# Nanobody design against a Bacillus cereus group response regulator

The target is a response regulator from the Bacillus cereus group.

Target sequence: MQKVVLGMKYEPFYKFFLDHFQGDFDICETNINKFEDVNTYVSQYKPEVLIFAEQFLEFEDEDNKDEKIIELIKSLSKNIRVCYMCIRNIDDPFFDQLKELGITDIFYTPEIDMNRIKQQLKKRANKDNVVFYGTTEPIK

Starting nanobody, numbered sequentially along the chain: EVQLVESGGGLVQAGESLRLSCAASGSTGEIASMGWYRQPPGKQREGVAAILLFSFKSYAESVKGRFAISKANAKNTVYLQMNSLRPEDTAVYYCKVDQLSKEYWGQGTQVTVSS

Structure prediction before any mutation:
Amino acid sequence: MQKVVLGMKYEPFYKFFLDHFQGDFDICETNINKFEDVNTYVSQYKPEVLIFAEQFLEFEDEDNKDEKIIELIKSLSKNIRVCYMCIRNIDDPFFDQLKELGITDIFYTPEIDMNRIKQQLKKRANKDNVVFYGTTEPIK
Amino acid sequence: EVQLVESGGGLVQAGESLRLSCAASGSTGEIASMGWYRQPPGKQREGVAAILLFSFKSYAESVKGRFAISKANAKNTVYLQMNSLRPEDTAVYYCKVDQLSKEYWGQGTQVTVSS
């Protein structure tokens, strides 16, 4: 089973991931409050996958959030697969920066299908298999 | 800073339905979850249903398949559709809204299910 660190703190959301991923992935028990602590936990646990949701992390510098996320991704081992969850417009230029860094697993909508996330993470990460899942419009 | 207005409670017969609503107003920045708790007579408050960011939904085992939570994003309003009500569903139902480290509670609305 792939080892996963969840870069998020909000107990109901963390528990939701744990409940849906248990049996398919090895979720590390973590308590990450601040974005600035994510790299410490990744270095400690050495996961195959980091899943993080920017909405569930406190940033010391909210005005430079995008730059800080890029710095984190650049600091990670190339073997770590990053699954990035956000609520942003599809036209946000930040997505181009993530793609340039080789991030293949971006979920950018206010509505995400958990089974879709699981299926994506079971496939090999590949530059040719970039997945954006979601919509800027409410379903229905 | 968030104010919650609950409505929709009442007295119904077993097998009937009710729809609760909870409207959030005030400083309603990014809301991490909206949901419902209930306190049966003489019992501790327990979780019923929640809708989180990304529209993830969770339910207490005792209400799965009977209750449905939904949200009207434009109104910051959460709904609880309660179908096939049972006498054991009798409780004061509370709306809860979480903004990460801050939580807000509604005043509660009584739901009474007679047999």

All structures here, and all gains, losses and ties, are computed rather than measured.

## Mutant 1

The binder changes p.Phe54Leu/p.Ser55Gly/p.Leu100Trp are predicted to be harmful, and the starting design remains the current lead. There, CDR2 Phe54 lies against target Phe13, Phe56, Met85, Cys86, Ile87 and Ile112, Ser55 hydrogen-bonds to the target's Pro110 backbone, and CDR3 Leu100 meets target Phe56. The mutant cannot be docked reliably, perhaps because it gives up both a buried ring and a hydrogen-bonding hydroxyl.

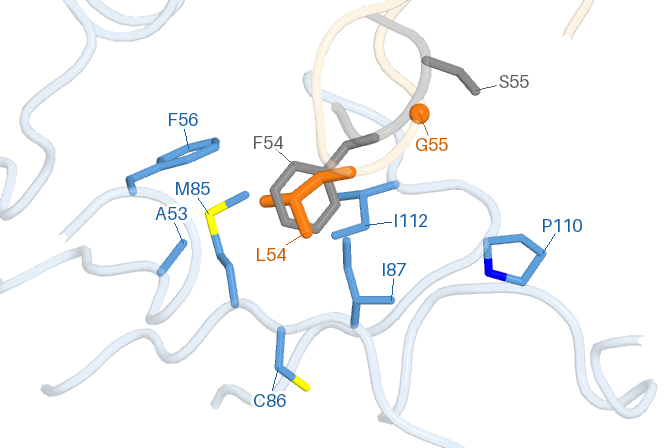
Binder p.Phe54Leu/p.Ser55Gly near target Phe56, Ile87, Pro110 and Ile112, with old side chains gray, new ones orange and target residues blue. Each close-up shows one of several predicted models, with close polar atoms joined by dashes; the description keeps to bonds found in a majority of the models.

## Mutant 2

With p.Phe54Met/p.Phe56Leu, the modelled interaction gets weaker. Binder Phe56, also in CDR2, normally covers target Phe13, Phe16, Phe17, Met85, Ile112 and Met114. Removing both rings may leave this hydrophobic surface underfilled, though the mutant's placement is too uncertain to tell.

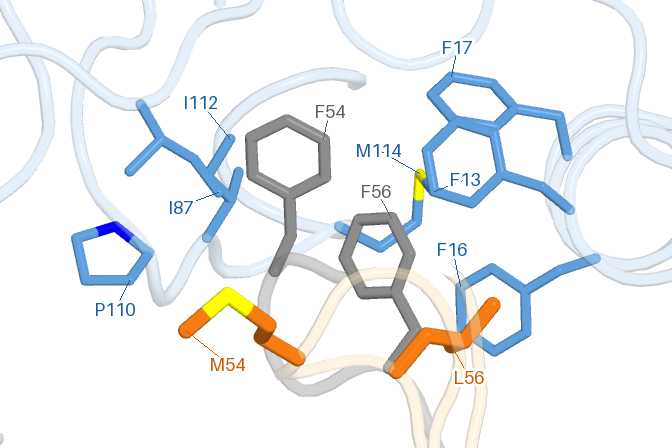
Binder p.Phe54Met/p.Phe56Leu, overlaid on the earlier pose, beside target Phe13, Phe16, Ile87 and Ile112.

## Mutant 3

The combination p.Leu53Ile/p.Ser55His/p.Leu100Thr ranks lower. Both binder leucines contact target Phe56 in the current lead, and Leu53 also reaches Gln55. Their beta-branched replacements might fit less well, but no dependable complex emerges, and losing binder Ser55 could matter as much.

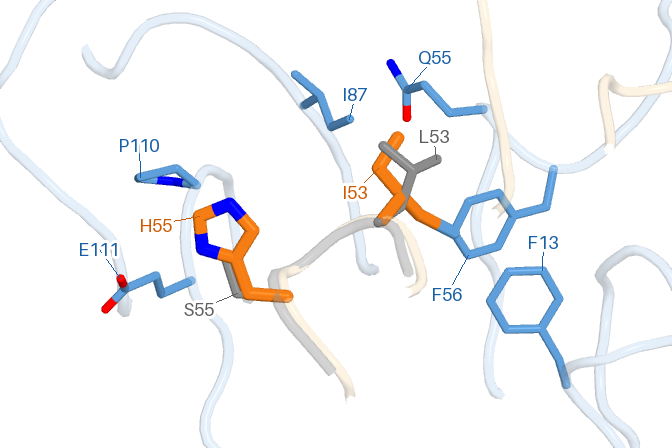
Binder p.Leu53Ile/p.Ser55His near target Gln55, Phe56, Pro110 and Glu111.

## Mutant 4

The pair p.Phe54Tyr/p.Lys102Ser is predicted to be harmless, ranking about level, and is not kept. Binder Tyr54 retains the phenylalanine's neighbours and its backbone hydrogen bond with target Ile112, so there seems to be room for a hydroxyl. CDR3 position 102 makes no lasting contact with either side chain.

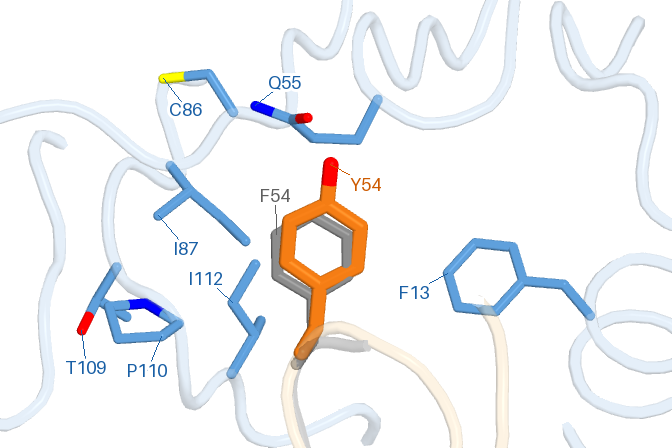
Binder p.Phe54Tyr among target Phe13, Cys86, Ile87 and Ile112.

## Mutant 5

Introducing p.Leu52Arg/p.Ser55Lys makes the modelled interaction weaker. CDR2 Leu52 rests on target Pro12 and Phe13, a nonpolar patch that probably suits arginine poorly. Lysine at binder 55 could in principle pair with target Glu111, but the mutant has no reliable binding mode in which to check.

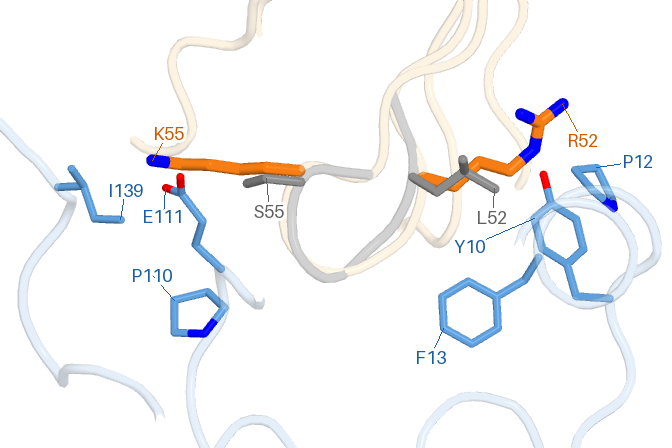
Binder p.Leu52Arg/p.Ser55Lys, overlaid on the earlier pose, near target Pro12, Phe13 and Glu111.

## Mutant 6

The changes p.Ala32Val/p.Ser33Ala/p.Phe54Tyr rank far higher, and all three pass into the current lead. In CDR1, Val32 keeps alanine's contact with target Tyr10 and adds target Phe56, while Ala33 stays against Tyr10 without serine's hydrogen bond. Binder Tyr54 gains a hydrogen bond to target Gln55 and a second backbone bond, with Pro110. Binder Ser101 now hydrogen-bonds to target Lys9.

Since Tyr54 brought no evident gain in mutant 4, the benefit probably depends on the CDR1 changes, alone or together with it.

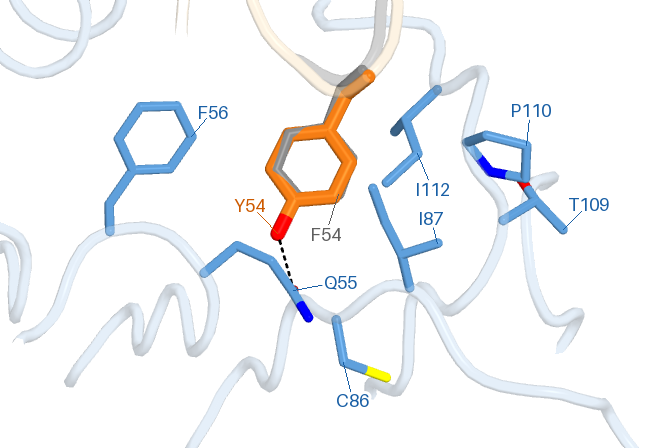
Binder p.Phe54Tyr beside target Gln55, Phe56, Pro110 and Ile112.

## Mutant 7

Next, p.Glu30Asn/p.Phe56Leu is predicted to be helpful and becomes the current lead. CDR1 position 30 has no persistent contact just before or after the change. Binder Leu56 loses target Met85 but holds Phe13, Phe16, Ile112 and Met114. Meanwhile, binder Leu52 picks up target Pro12 and Phe16, and Leu100 picks up Lys9.

The smaller side chain may let the loops settle closer, although neither change is tested alone. Leu56 also appeared in mutant 2, so its value may depend on its company, including a ring at 54.

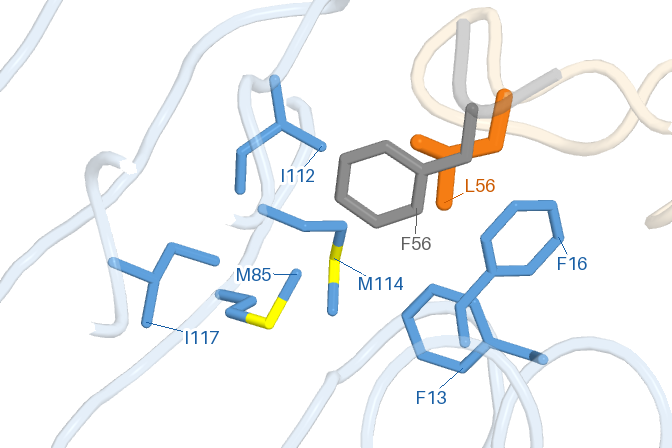
Binder p.Phe56Leu facing target Phe13, Phe16, Ile112 and Met114.

## Mutant 8

With p.Leu52Thr/p.Leu56Phe/p.Leu100Arg, the modelled interaction gets much weaker. In the current lead, binder Leu52 spans target Tyr10, Pro12, Phe13 and Phe16. Leu100 lies along target Lys9, Phe56, Leu57 and Glu58, with a backbone hydrogen bond to Lys9. Threonine offers less nonpolar surface and arginine could repel Lys9, while position 56 reverts to a residue tolerated earlier. The mutant's orientation is unresolved, so these explanations are tentative.

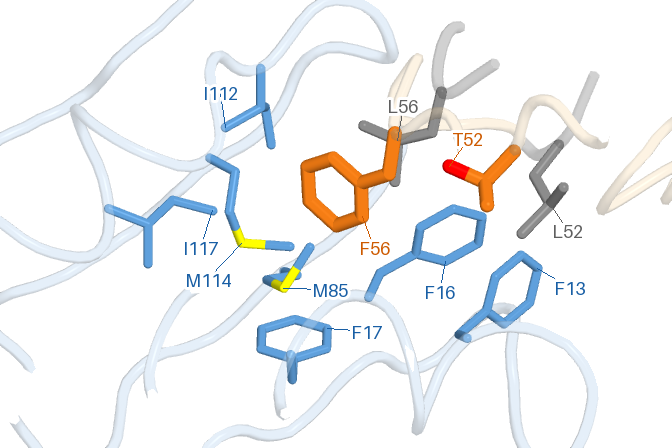
Binder p.Leu56Phe/p.Leu52Thr near target Phe13, Phe16, Ile112 and Met114.

## Mutant 9

The set p.Leu52Ile/p.Tyr54Ala/p.Leu100Tyr ranks far lower. Alanine removes the binder ring lying between target Phe13, Phe56, Met85, Ile87 and Ile112, plausibly leaving a cavity. With no trustworthy complex, that loss cannot be separated from the reshaping at binder 52 and 100.

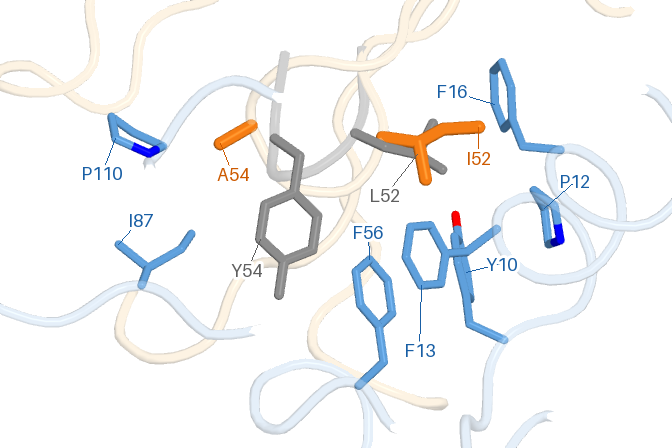
Binder p.Tyr54Ala/p.Leu52Ile, overlaid on the earlier pose, near target Pro12, Phe13, Phe56 and Ile87.

## Mutant 10

The changes p.Val32Ser/p.Ser58Gly/p.Leu100Phe are predicted to be very harmful. Serine puts a small polar group where binder Val32 bridges target Tyr10 and Phe56, and a rigid ring at 100 may not follow leucine's path past target Lys9 and Leu57. CDR2 Ser58 only grazes target Phe16, though glycine could loosen the loop. The mutant finds no convincing position on the target.

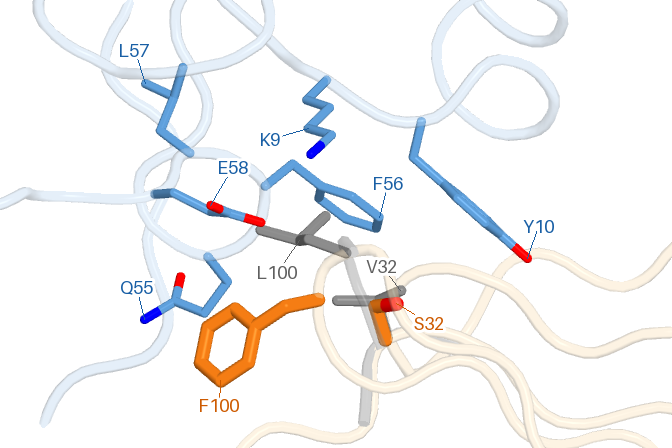
Binder p.Leu100Phe/p.Val32Ser, overlaid on the earlier pose, near target Lys9, Tyr10, Phe56 and Glu58.

## Mutant 11

For p.Tyr54Leu/p.Leu56Phe/p.Leu100Val, the modelled interaction is much weaker, and the docking is again uncertain. A ring at binder 56 evidently does not make up for the other changes, which remove the ring at 54 and shorten the side chain that reached target Leu57 and Glu58.

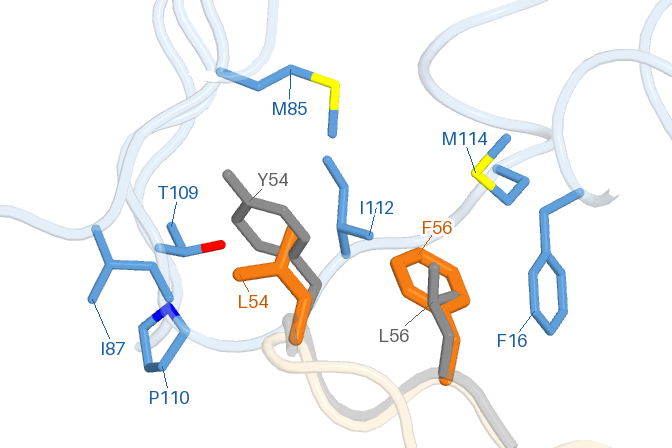
Binder p.Tyr54Leu/p.Leu56Phe, overlaid on the earlier pose, near target Phe16, Ile87, Ile112 and Met114.

## Mutant 12

The combination p.Ala33Ile/p.Leu52Val/p.Ser58Phe ranks far lower. Isoleucine may crowd target Tyr10, which binder Ala33 already touches, and valine may fall short of Leu52's four partners. Any stacking of the new phenylalanine with target Phe16 is unknown, as the complex is poorly defined.

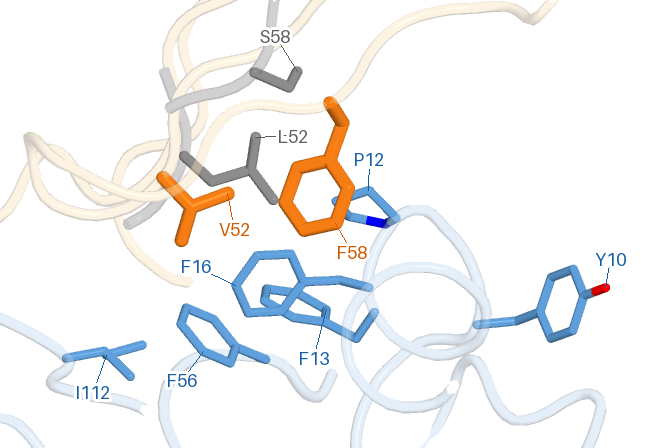
Binder p.Leu52Val/p.Ser58Phe near target Tyr10, Pro12, Phe13 and Phe16.

## Mutant 13

Making p.Leu52Ile/p.Leu56Thr/p.Asp98Tyr is predicted to be very harmful. CDR3 Asp98 hydrogen-bonds to target Tyr10 in the current lead, and that carboxylate is now gone. Threonine at binder 56 also seems small and polar for target Phe13, Phe16, Ile112 and Met114. No reliable structure distinguishes these effects from that of Ile52.

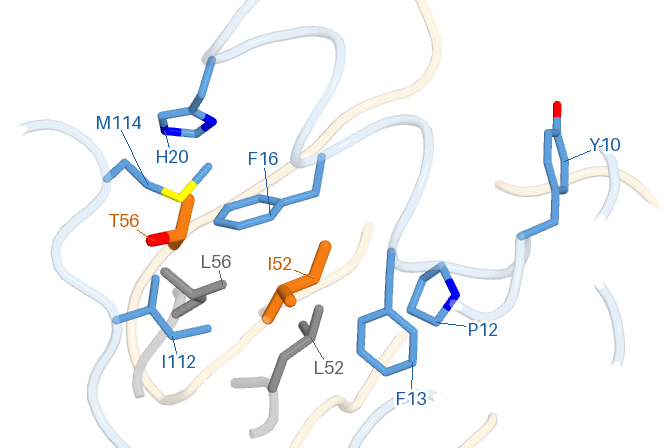
Binder p.Leu52Ile/p.Leu56Thr near target Pro12, Phe13, Phe16 and Met114.

## Mutant 14

The pair p.Val32Leu/p.Tyr54Phe ranks far lower. Here the complex stays well defined, and binder Leu32 still meets target Tyr10 and Phe56. Binder Phe54 keeps the backbone bond with target Ile112 but trades contact with target Phe56 for Cys86, and binder Ser101 loses its hydrogen bond to target Lys9. Bulkier leucine might nudge the binder out of place, but these modest differences do not fully explain so large a drop.

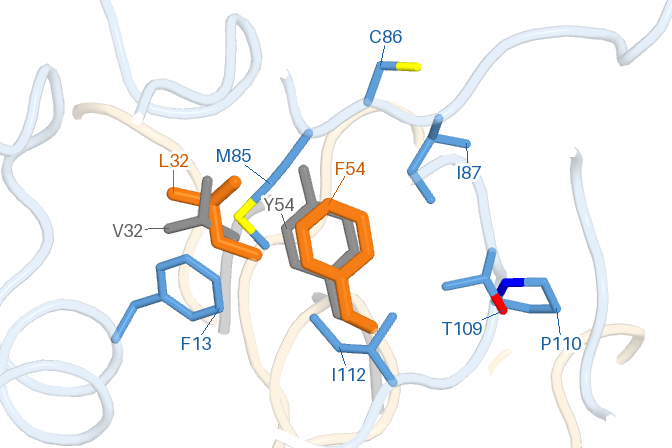
Binder p.Tyr54Phe/p.Val32Leu, with target Phe13, Met85, Ile87 and Ile112 drawn.

## Mutant 15

With p.Gly29Asp/p.Ser58Asp/p.Gln99Lys, the modelled interaction gets stronger, and all three changes are kept. Binder Asp58 makes fuller contact with target Phe16 than serine did. Neither CDR1 position 29 nor CDR3 position 99 has a steady partner, before or after. Aspartate is no obvious match for a phenyl ring, so the contacts leave this gain largely unexplained.

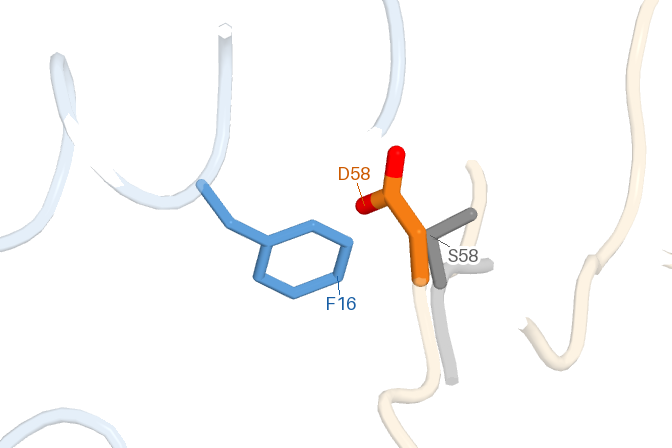
Binder p.Ser58Asp beside target Phe16.

## What this target wants from a binder

The best design is mutant 15, which combines the changes of mutants 6, 7 and 15 and ranks far higher than the start.

Final sequence: EVQLVESGGGLVQAGESLRLSCAASGSTDNIVAMGWYRQPPGKQREGVAAILLYSLKDYAESVKGRFAISKANAKNTVYLQMNSLRPEDTAVYYCKVDKLSKEYWGQGTQVTVSS

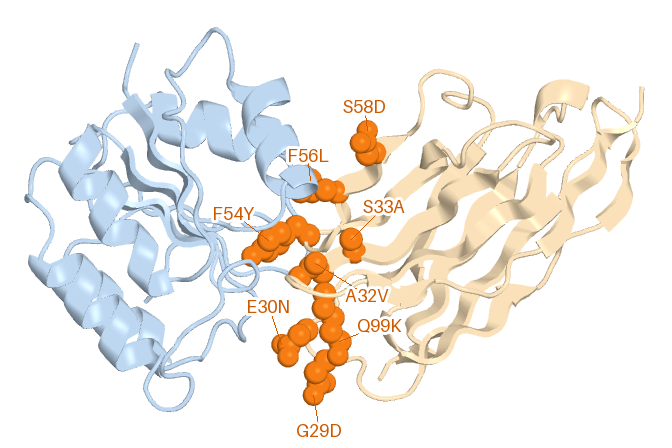
The final complex, with the target pale blue, the binder pale orange and side chains that differ from the start as orange spheres.

The predictions favor a hydrophobic CDR2 built around an aromatic residue at 54. In the final design this is tyrosine, lying against target Phe13, Phe56, Met85 and Ile87, with backbone hydrogen bonds to Pro110 and Ile112. Leucines at binder 52, 53 and 56 cover the surrounding surface, including target Pro12, Phe13, Phe16, Phe56 and Met114, while a small Ser55 sits by target Glu111.

Around target Tyr10, the predictions favor compact nonpolar residues, binder Val32 and Ala33, with Asp98 supplying a hydrogen bond. Binder Leu100 covers target Lys9 and residues 56 to 58, and Ser101 hydrogen-bonds to Lys9 and Glu58.

The predictions argue against removing the ring at binder 54, replacing Leu52, Ser55 or Leu100, or moving away from valine at 32. Every mutant that did so ranks lower, but each carried several changes, so these warnings are firmer for the combinations than for any single residue.